Target, an NlpC/P60 domain-containing protein from an unclassified Xanthomonas (possibly just one domain of it): MTALVAAARAYLQVPFRHRGRSRRGLDCAGLLVLACRDIGRPIPDQRHYGREPFNDGLVEAGSRAFGPPVAVGQVPAEFLQAGDVLLLRFDINPHHVAIVADHPLGGLSIIHANADATQRGLVVEQRLDALWLSRVTHVFRIT

Starting design, a 65-residue minibinder: MTKKEEYKSFLENIAFTMALLGKDEITFEEFKIYYSQTFGSSKNAKKKFEEKKDEFKKELKKLKQ

Predicted starting complex, target first:
Amino acid sequence: MTALVAAARAYLQVPFRHRGRSRRGLDCAGLLVLACRDIGRPIPDQRHYGREPFNDGLVEAGSRAFGPPVAVGQVPAEFLQAGDVLLLRFDINPHHVAIVADHPLGGLSIIHANADATQRGLVVEQRLDALWLSRVTHVFRIT
Amino acid sequence: MTKKEEYKSFLENIAFTMALLGKDEITFEEFKIYYSQTFGSSKNAKKKFEEKKDEFKKELKKLKQ
């Protein structure tokens, strides 16, 4: 779904803010909520979460928004398409959300908002390289 | 991937990101964000920033040509 990618790109450089849902600040889930809203496909929005989403909170939210994932676990890059929604893990614990896009300089990118506990962050687009691909745990495909 | 391969991929990734944004260089504060997001800690971010400055500039120039 290329409309989602265009909507997400409109938020590039917006500051990260935990539980944020505006152009003044947003987080990883907020980016997806706002982008989906902007293309006329609103999804359920749950703001009552801590800094460490545990278990399947993001998986359940993604399933409610988009139906069952089209893949669970590692996938080759060729499986992914622009507009896919990824859940990502860092080490063992937190899940993170990103939107797959066609990178303007070739290949795939992800658009996401992230920061660690000690750092400001921004909505960025960066190459979906082998390291980031290795972190994918779930793929949702919007139809 | 070895650690060396991971750092090389990371540097290329942030160079692509800066080129996409039309930027000629990266500040340490920006670098630290990408570094901690990629490696889970900012512990060695300053050291790596200083070590890889020239390599990063080279990669960025290649992308802008």

The binder's first two helices lay against a site centred on the target strand V124 to R127, with H103 to L105 and N114 to R135 forming the wider surface. All structures and binding effects described here were computed, not measured.

## Mutant 1: E6M

E6M lowered predicted affinity. In helix 1, E6 had only grazed the target's L131. Methionine might seem a better neighbour for leucine, but the mutant could not be placed reliably, and so faint a contact does not explain the loss.

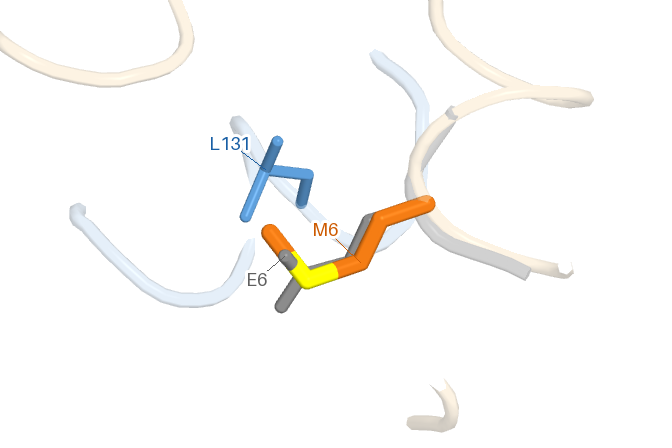
E6M beside target L131, overlaid on the earlier pose, with the old side chain gray, the new one orange and target residues blue. Only one of the repeated predictions is pictured each time, with dashes for its possible hydrogen bonds; the text follows the consensus of the predictions, so the two can differ.

## Mutant 2: I33N+Y34S

I33N+Y34S was predicted to diminish binding. These helix 2 residues had rested on the target's G121 and V124, respectively. Smaller polar replacements left the pose uncertain, perhaps by removing nonpolar surface, though this mutant could not separate their effects.

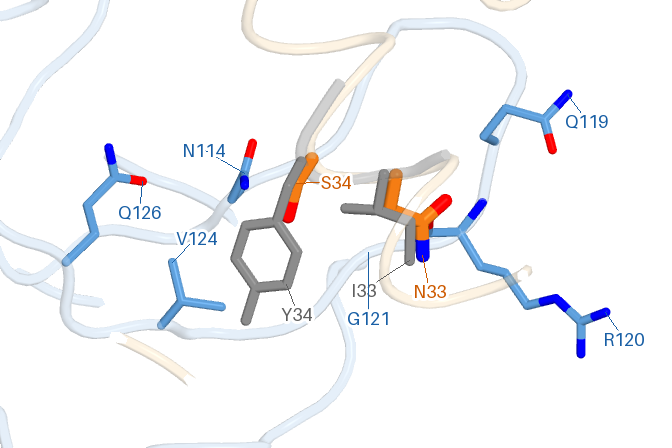
I33N+Y34S near target N114, G121, V124 and Q126.

## Mutant 3: M1L+I33Q

Predicted affinity decreased with M1L+I33Q. The terminal M1 had lain against target A130, and I33 against G121. No dependable pose emerged. A polar residue at position 33 was again present, but either change could have been responsible.

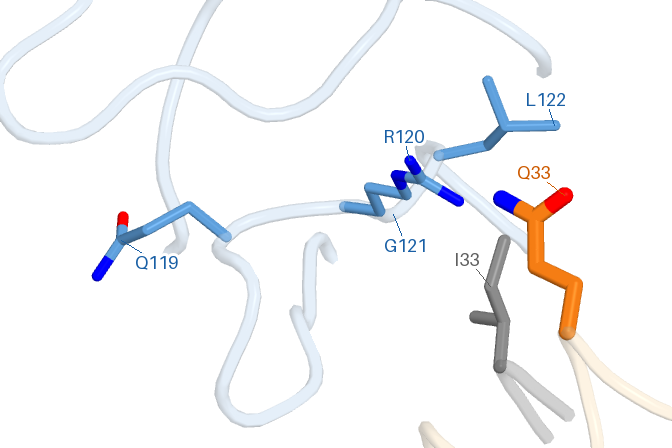
I33Q beside target Q119 to L122.

## Mutant 4: I33F

I33F left predicted affinity about the same. Phenylalanine covered target G121 as isoleucine had, and the binder's N13 settled against target D129. The ring seemed tolerated without offering an advantage, so I33 stayed.

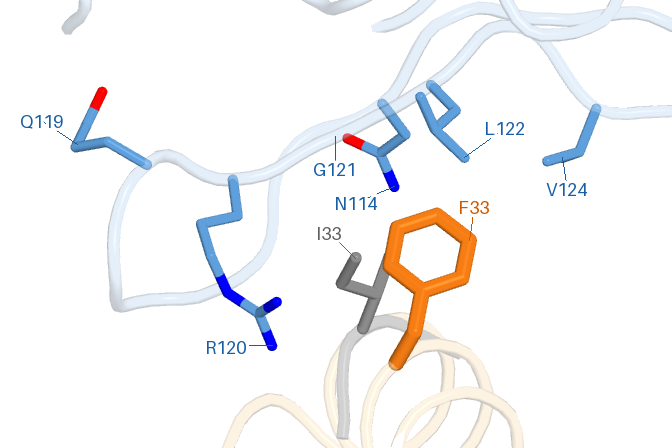
I33F near target N114, G121, L122 and V124.

## Mutant 5: Y34S

Y34S alone decreased predicted affinity. Tyrosine had packed against target V124, and with serine the binding mode became unclear. The short side chain probably could not cover the valine. The starting sequence remained the best design so far.

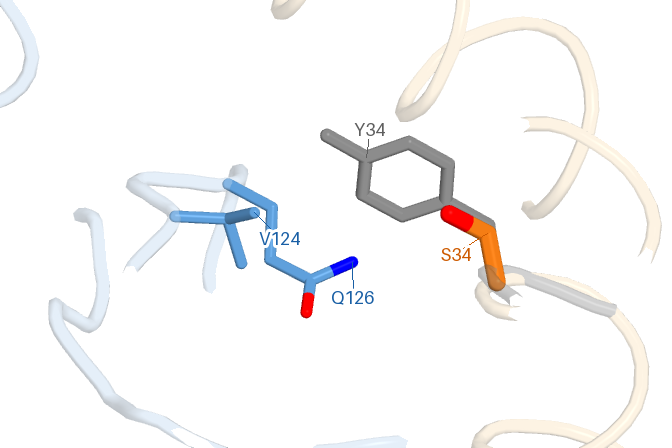
Y34S overlaid on the earlier pose, beside target V124 and Q126.

## Mutant 6: F16Y+K52R

F16Y+K52R was predicted to boost binding. In helix 1, tyrosine kept phenylalanine's packing against target H103, L105 and R127 and added a hydrogen bond to R127. Position 52, in helix 3, made no lasting target contact with either side chain. The new hydroxyl is a plausible explanation, although neither change was tested alone. Both were carried forward.

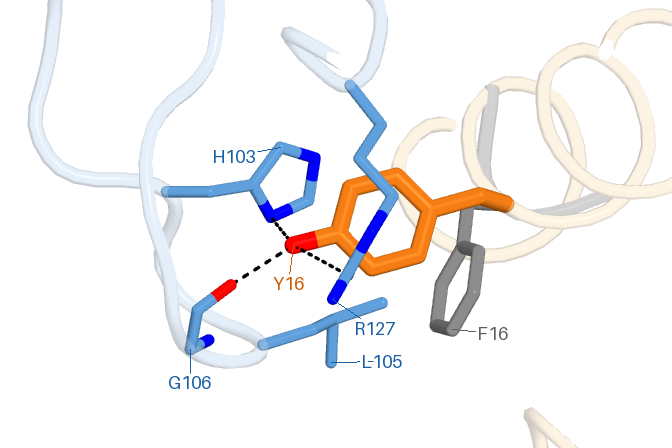
F16Y among target H103, L105, G106 and R127.

## Mutant 7: L11V

Predicted affinity increased with L11V, which joined the best design so far. Neither residue at this helix 1 position touched the target consistently, and Y16 actually lost its hydrogen bond to target R127. The contacts do not explain the gain; altered packing within the binder is one possibility.

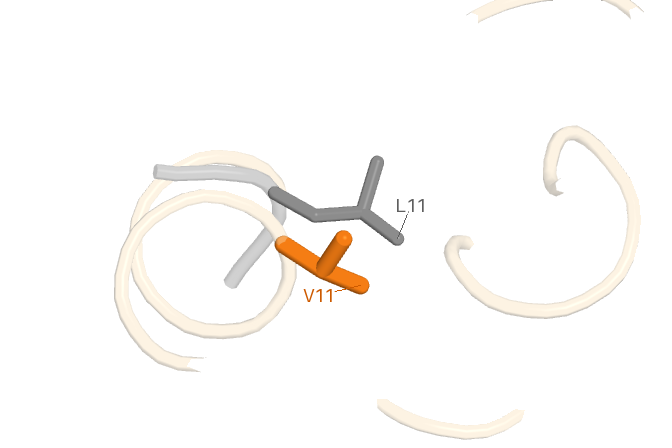
L11V, with no target residue close enough to draw.

## Mutant 8: N13Q

N13Q reduced predicted affinity. In helix 1, N13 had packed on target R127 and hydrogen-bonded to its backbone and to D129. The longer glutamine kept these contacts and also reached Q126. Elsewhere, binder Q37 met target V124, but binder K32 came close to the similarly charged target R120. That repulsion may have outweighed the added packing.

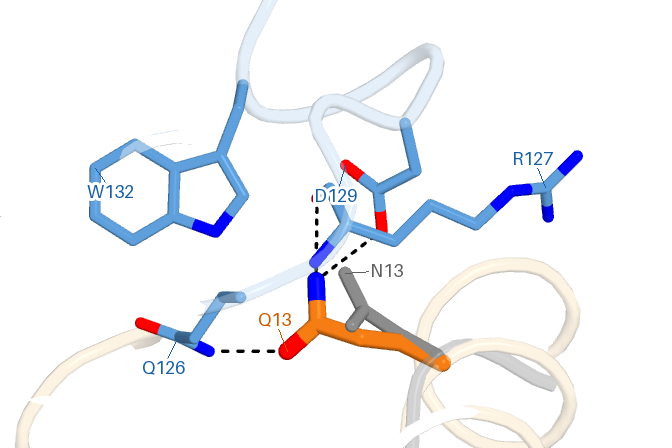
N13Q near target Q126, R127, D129 and W132.

## Mutant 9: K32H

K32H made little difference to predicted affinity. On helix 2, lysine had just brushed target Q119, whereas the mostly neutral histidine leaned on R120. Binder N13 also gained packing on target D129, and binder Q37 a hydrogen bond to the N114 backbone. These extra contacts brought no clear benefit, and K32 stayed.

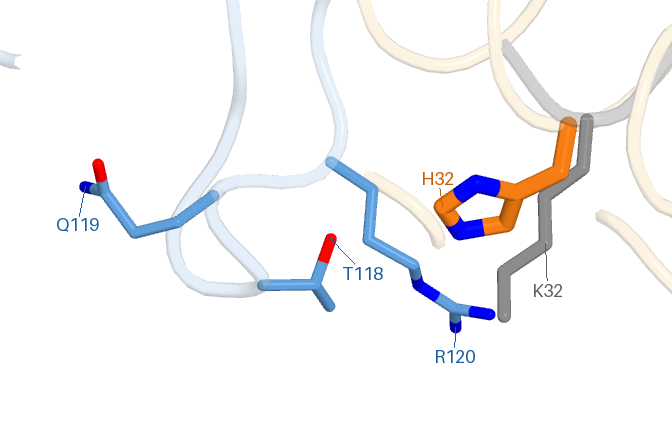
K32H beside target T118, Q119 and R120.

## Mutant 10: T38Q

With T38Q, predicted affinity fell sharply. In the best design so far, this helix 2 threonine hydrogen-bonded to target Q126, packed on W132 and bonded to R135 through its own backbone. The mutant had no trustworthy pose. Glutamine is also polar, but was probably too long for a spot suited to threonine's closely spaced hydroxyl and methyl.

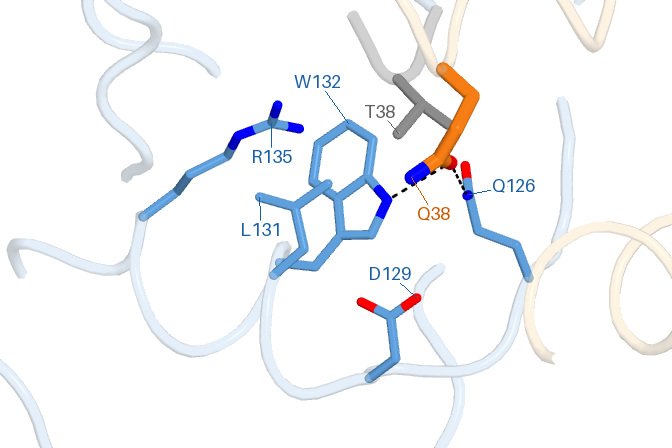
T38Q among target Q126, L131, W132 and R135.

## Mutant 11: Y16Q

Y16Q was predicted to weaken binding. Glutamine still touched target L105 and R127, even hydrogen-bonding to the latter, but lost H103. The pose shifted: binder I33 moved from target L122 to N114 and G121, binder Q37 lost its L122 backbone bond while meeting W132, and binder L20 left E125. A hydrogen bond apparently could not replace the ring's broad surface.

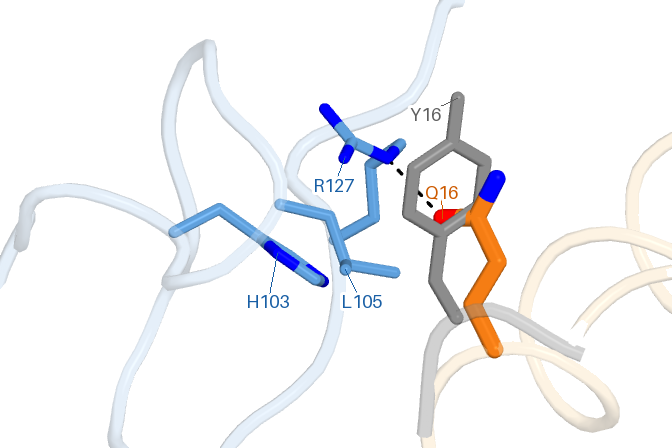
Y16Q beside target H103, L105 and R127.

## Mutant 12: N13D+L63M

N13D+L63M decreased predicted affinity and gave a different pose. Aspartate kept a bond to the target's R127 backbone and reached H103 and Q126, but lost the D129 bond and the R127 packing. Near the binder's C-terminus, M63 rested on target L105, which leucine had scarcely reached. An acid would be a poor partner for D129, though the two changes were not separated.

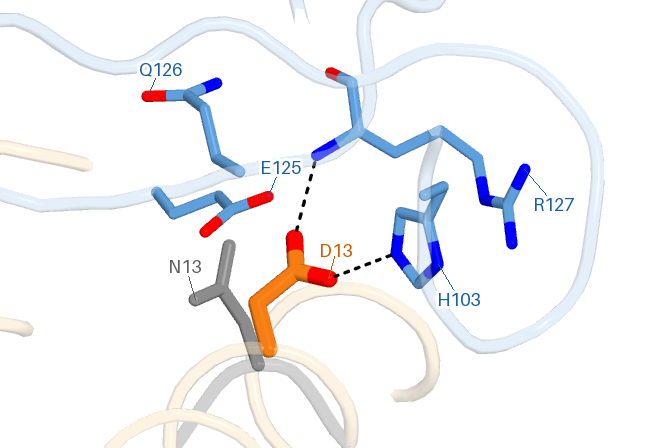
N13D near target H103 and E125 to R127, with the old binder overlaid on the new pose.

## Mutant 13: L20E

Predicted affinity dropped with L20E. In helix 1, leucine had lain against target P104 and E125; glutamate instead packed on and hydrogen-bonded to H103. Binder Y16 regained its bond to target R127, but binder Y34 and T38 lost their contacts with Q126. Trading nonpolar packing for a negative charge near E125 probably cost more than the new bonds returned.

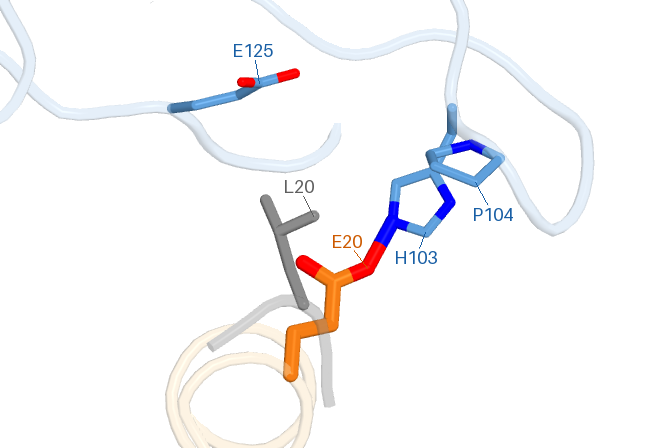
L20E beside target H103, P104 and E125.

## Mutant 14: F39Y

F39Y was predicted to diminish binding greatly. The helix 2 phenylalanine had packed against target L131, and tyrosine left the complex without a reliable pose. Its hydroxyl may have lacked room or a polar partner. The same substitution had been accommodated at position 16, which shows how much the surroundings matter.

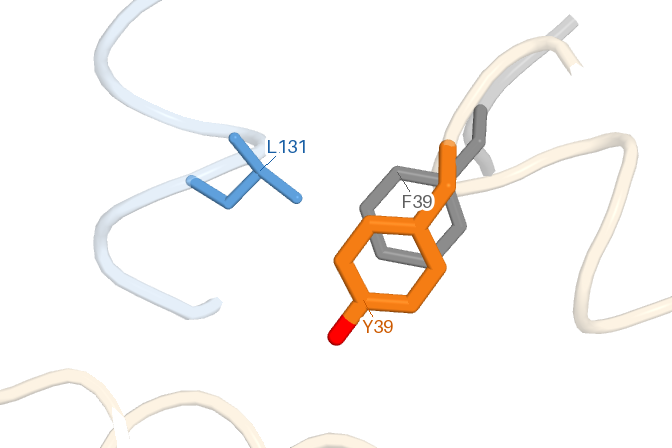
F39Y beside target L131.

## Mutant 15: N13E+T17R

N13E+T17R caused a large decrease in predicted affinity. N13 had bridged target R127 and D129, while T17, a helical turn away, only skimmed E125. The mutant's placement was uncertain. Glutamate may have repelled D129, or arginine may have crowded the strand despite being opposite in charge to E125.

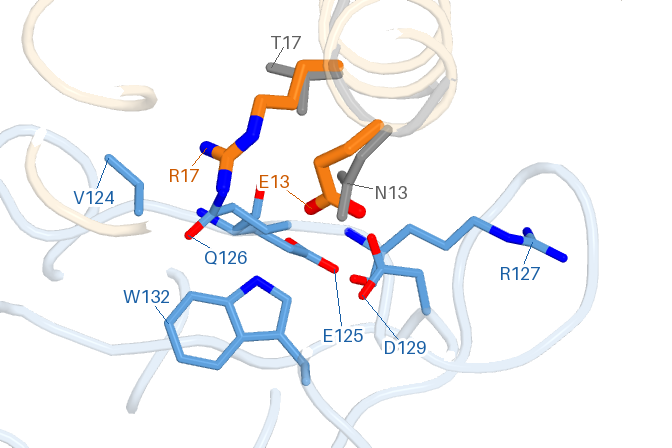
N13E+T17R overlaid on the earlier pose, along target V124 to R127, D129 and W132.

## Mutant 16: S9D

Predicted affinity was essentially unchanged by S9D. The helix 1 serine had hydrogen-bonded to target D129, whereas aspartate only lightly touched D129, A130 and L131. Binder Q37 gained a bond to the target's N114 backbone. The serine's bond seemed dispensable or compensated, and S9 was retained.

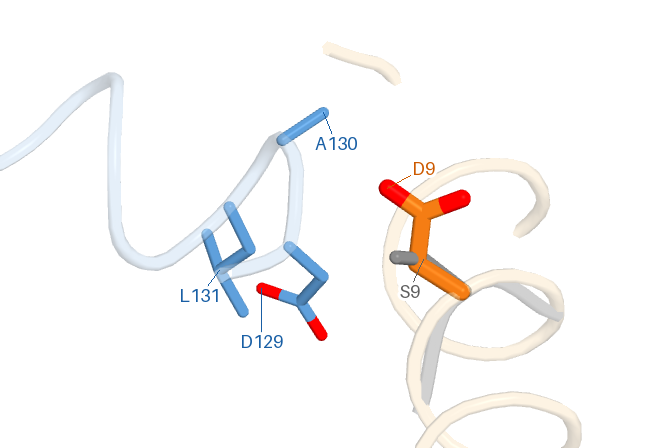
S9D beside target D129, A130 and L131.

## Mutant 17: K48L

K48L increased predicted affinity and became part of the best design so far. This helix 3 position had no persistent target contact before or after, so the interface offers no explanation. Leucine may have steadied the binder's own fold.

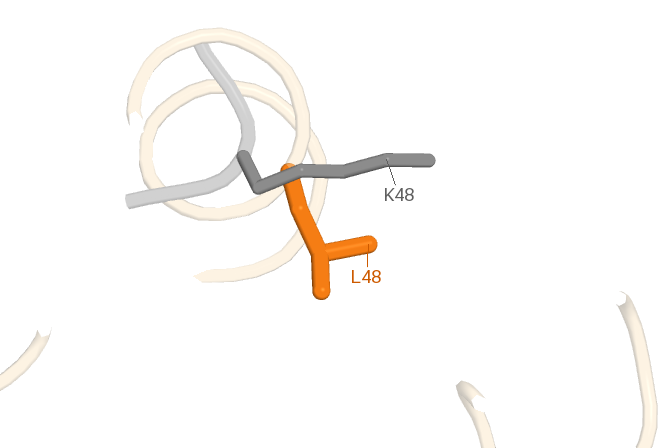
K48L, with no target residue near enough to draw.

## Mutant 18: I33F

I33F, now made on the updated design, was predicted to diminish binding. Isoleucine had packed on target L122, and phenylalanine spread over G121 and V124 as well. However, binder Q37 lost its bond to the L122 backbone, and binder T38 lost its hold on target Q126 and W132. The ring had been neutral in the starting design, so its cost seemed to depend on the surrounding sequence and fit.

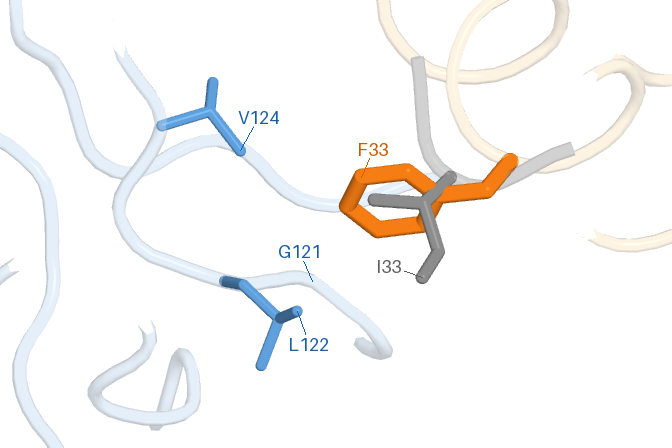
I33F against target G121, L122 and V124.

## The final design

The best design overall carried L11V+F16Y+K48L+K52R: MTKKEEYKSFVENIAYTMALLGKDEITFEEFKIYYSQTFGSSKNAKKLFEERKDEFKKELKKLKQ

Its predicted affinity was far higher than that of the start, and its interface was modelled with confidence. Of the changed residues, only Y16 made steady target contact, now hydrogen-bonding to both R127 and the L105 backbone.

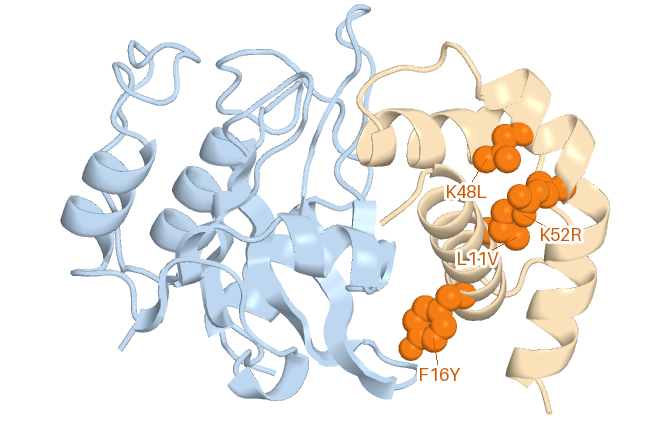
The final complex, with the target pale blue, the binder pale orange and the changed side chains as orange spheres.

## What this target wants

On binder helix 1, the predictions favored an aromatic residue at position 16 against target H103, L105 and R127, with tyrosine in the best design. They also favored leucine at 20 beside target P104, and a short neutral amide at 13 bridging target R127 and D129.

On helix 2, they favored isoleucine at 33 on target L122, tyrosine at 34 over V124 and Q126, compact threonine at 38 among Q126, W132 and R135, and phenylalanine at 39 on L131. Binder S36 and Q37 supplied hydrogen bonds to target D116, N114 and L122, but were never varied.

The predictions argued against longer or acidic residues at binder position 13, polar replacements for the packing residues, glutamine at 38 and a hydroxyl on the ring at 39. Extra contacts alone did not guarantee higher predicted affinity, while valine at 11 and leucine at 48 were favored without any steady target contact.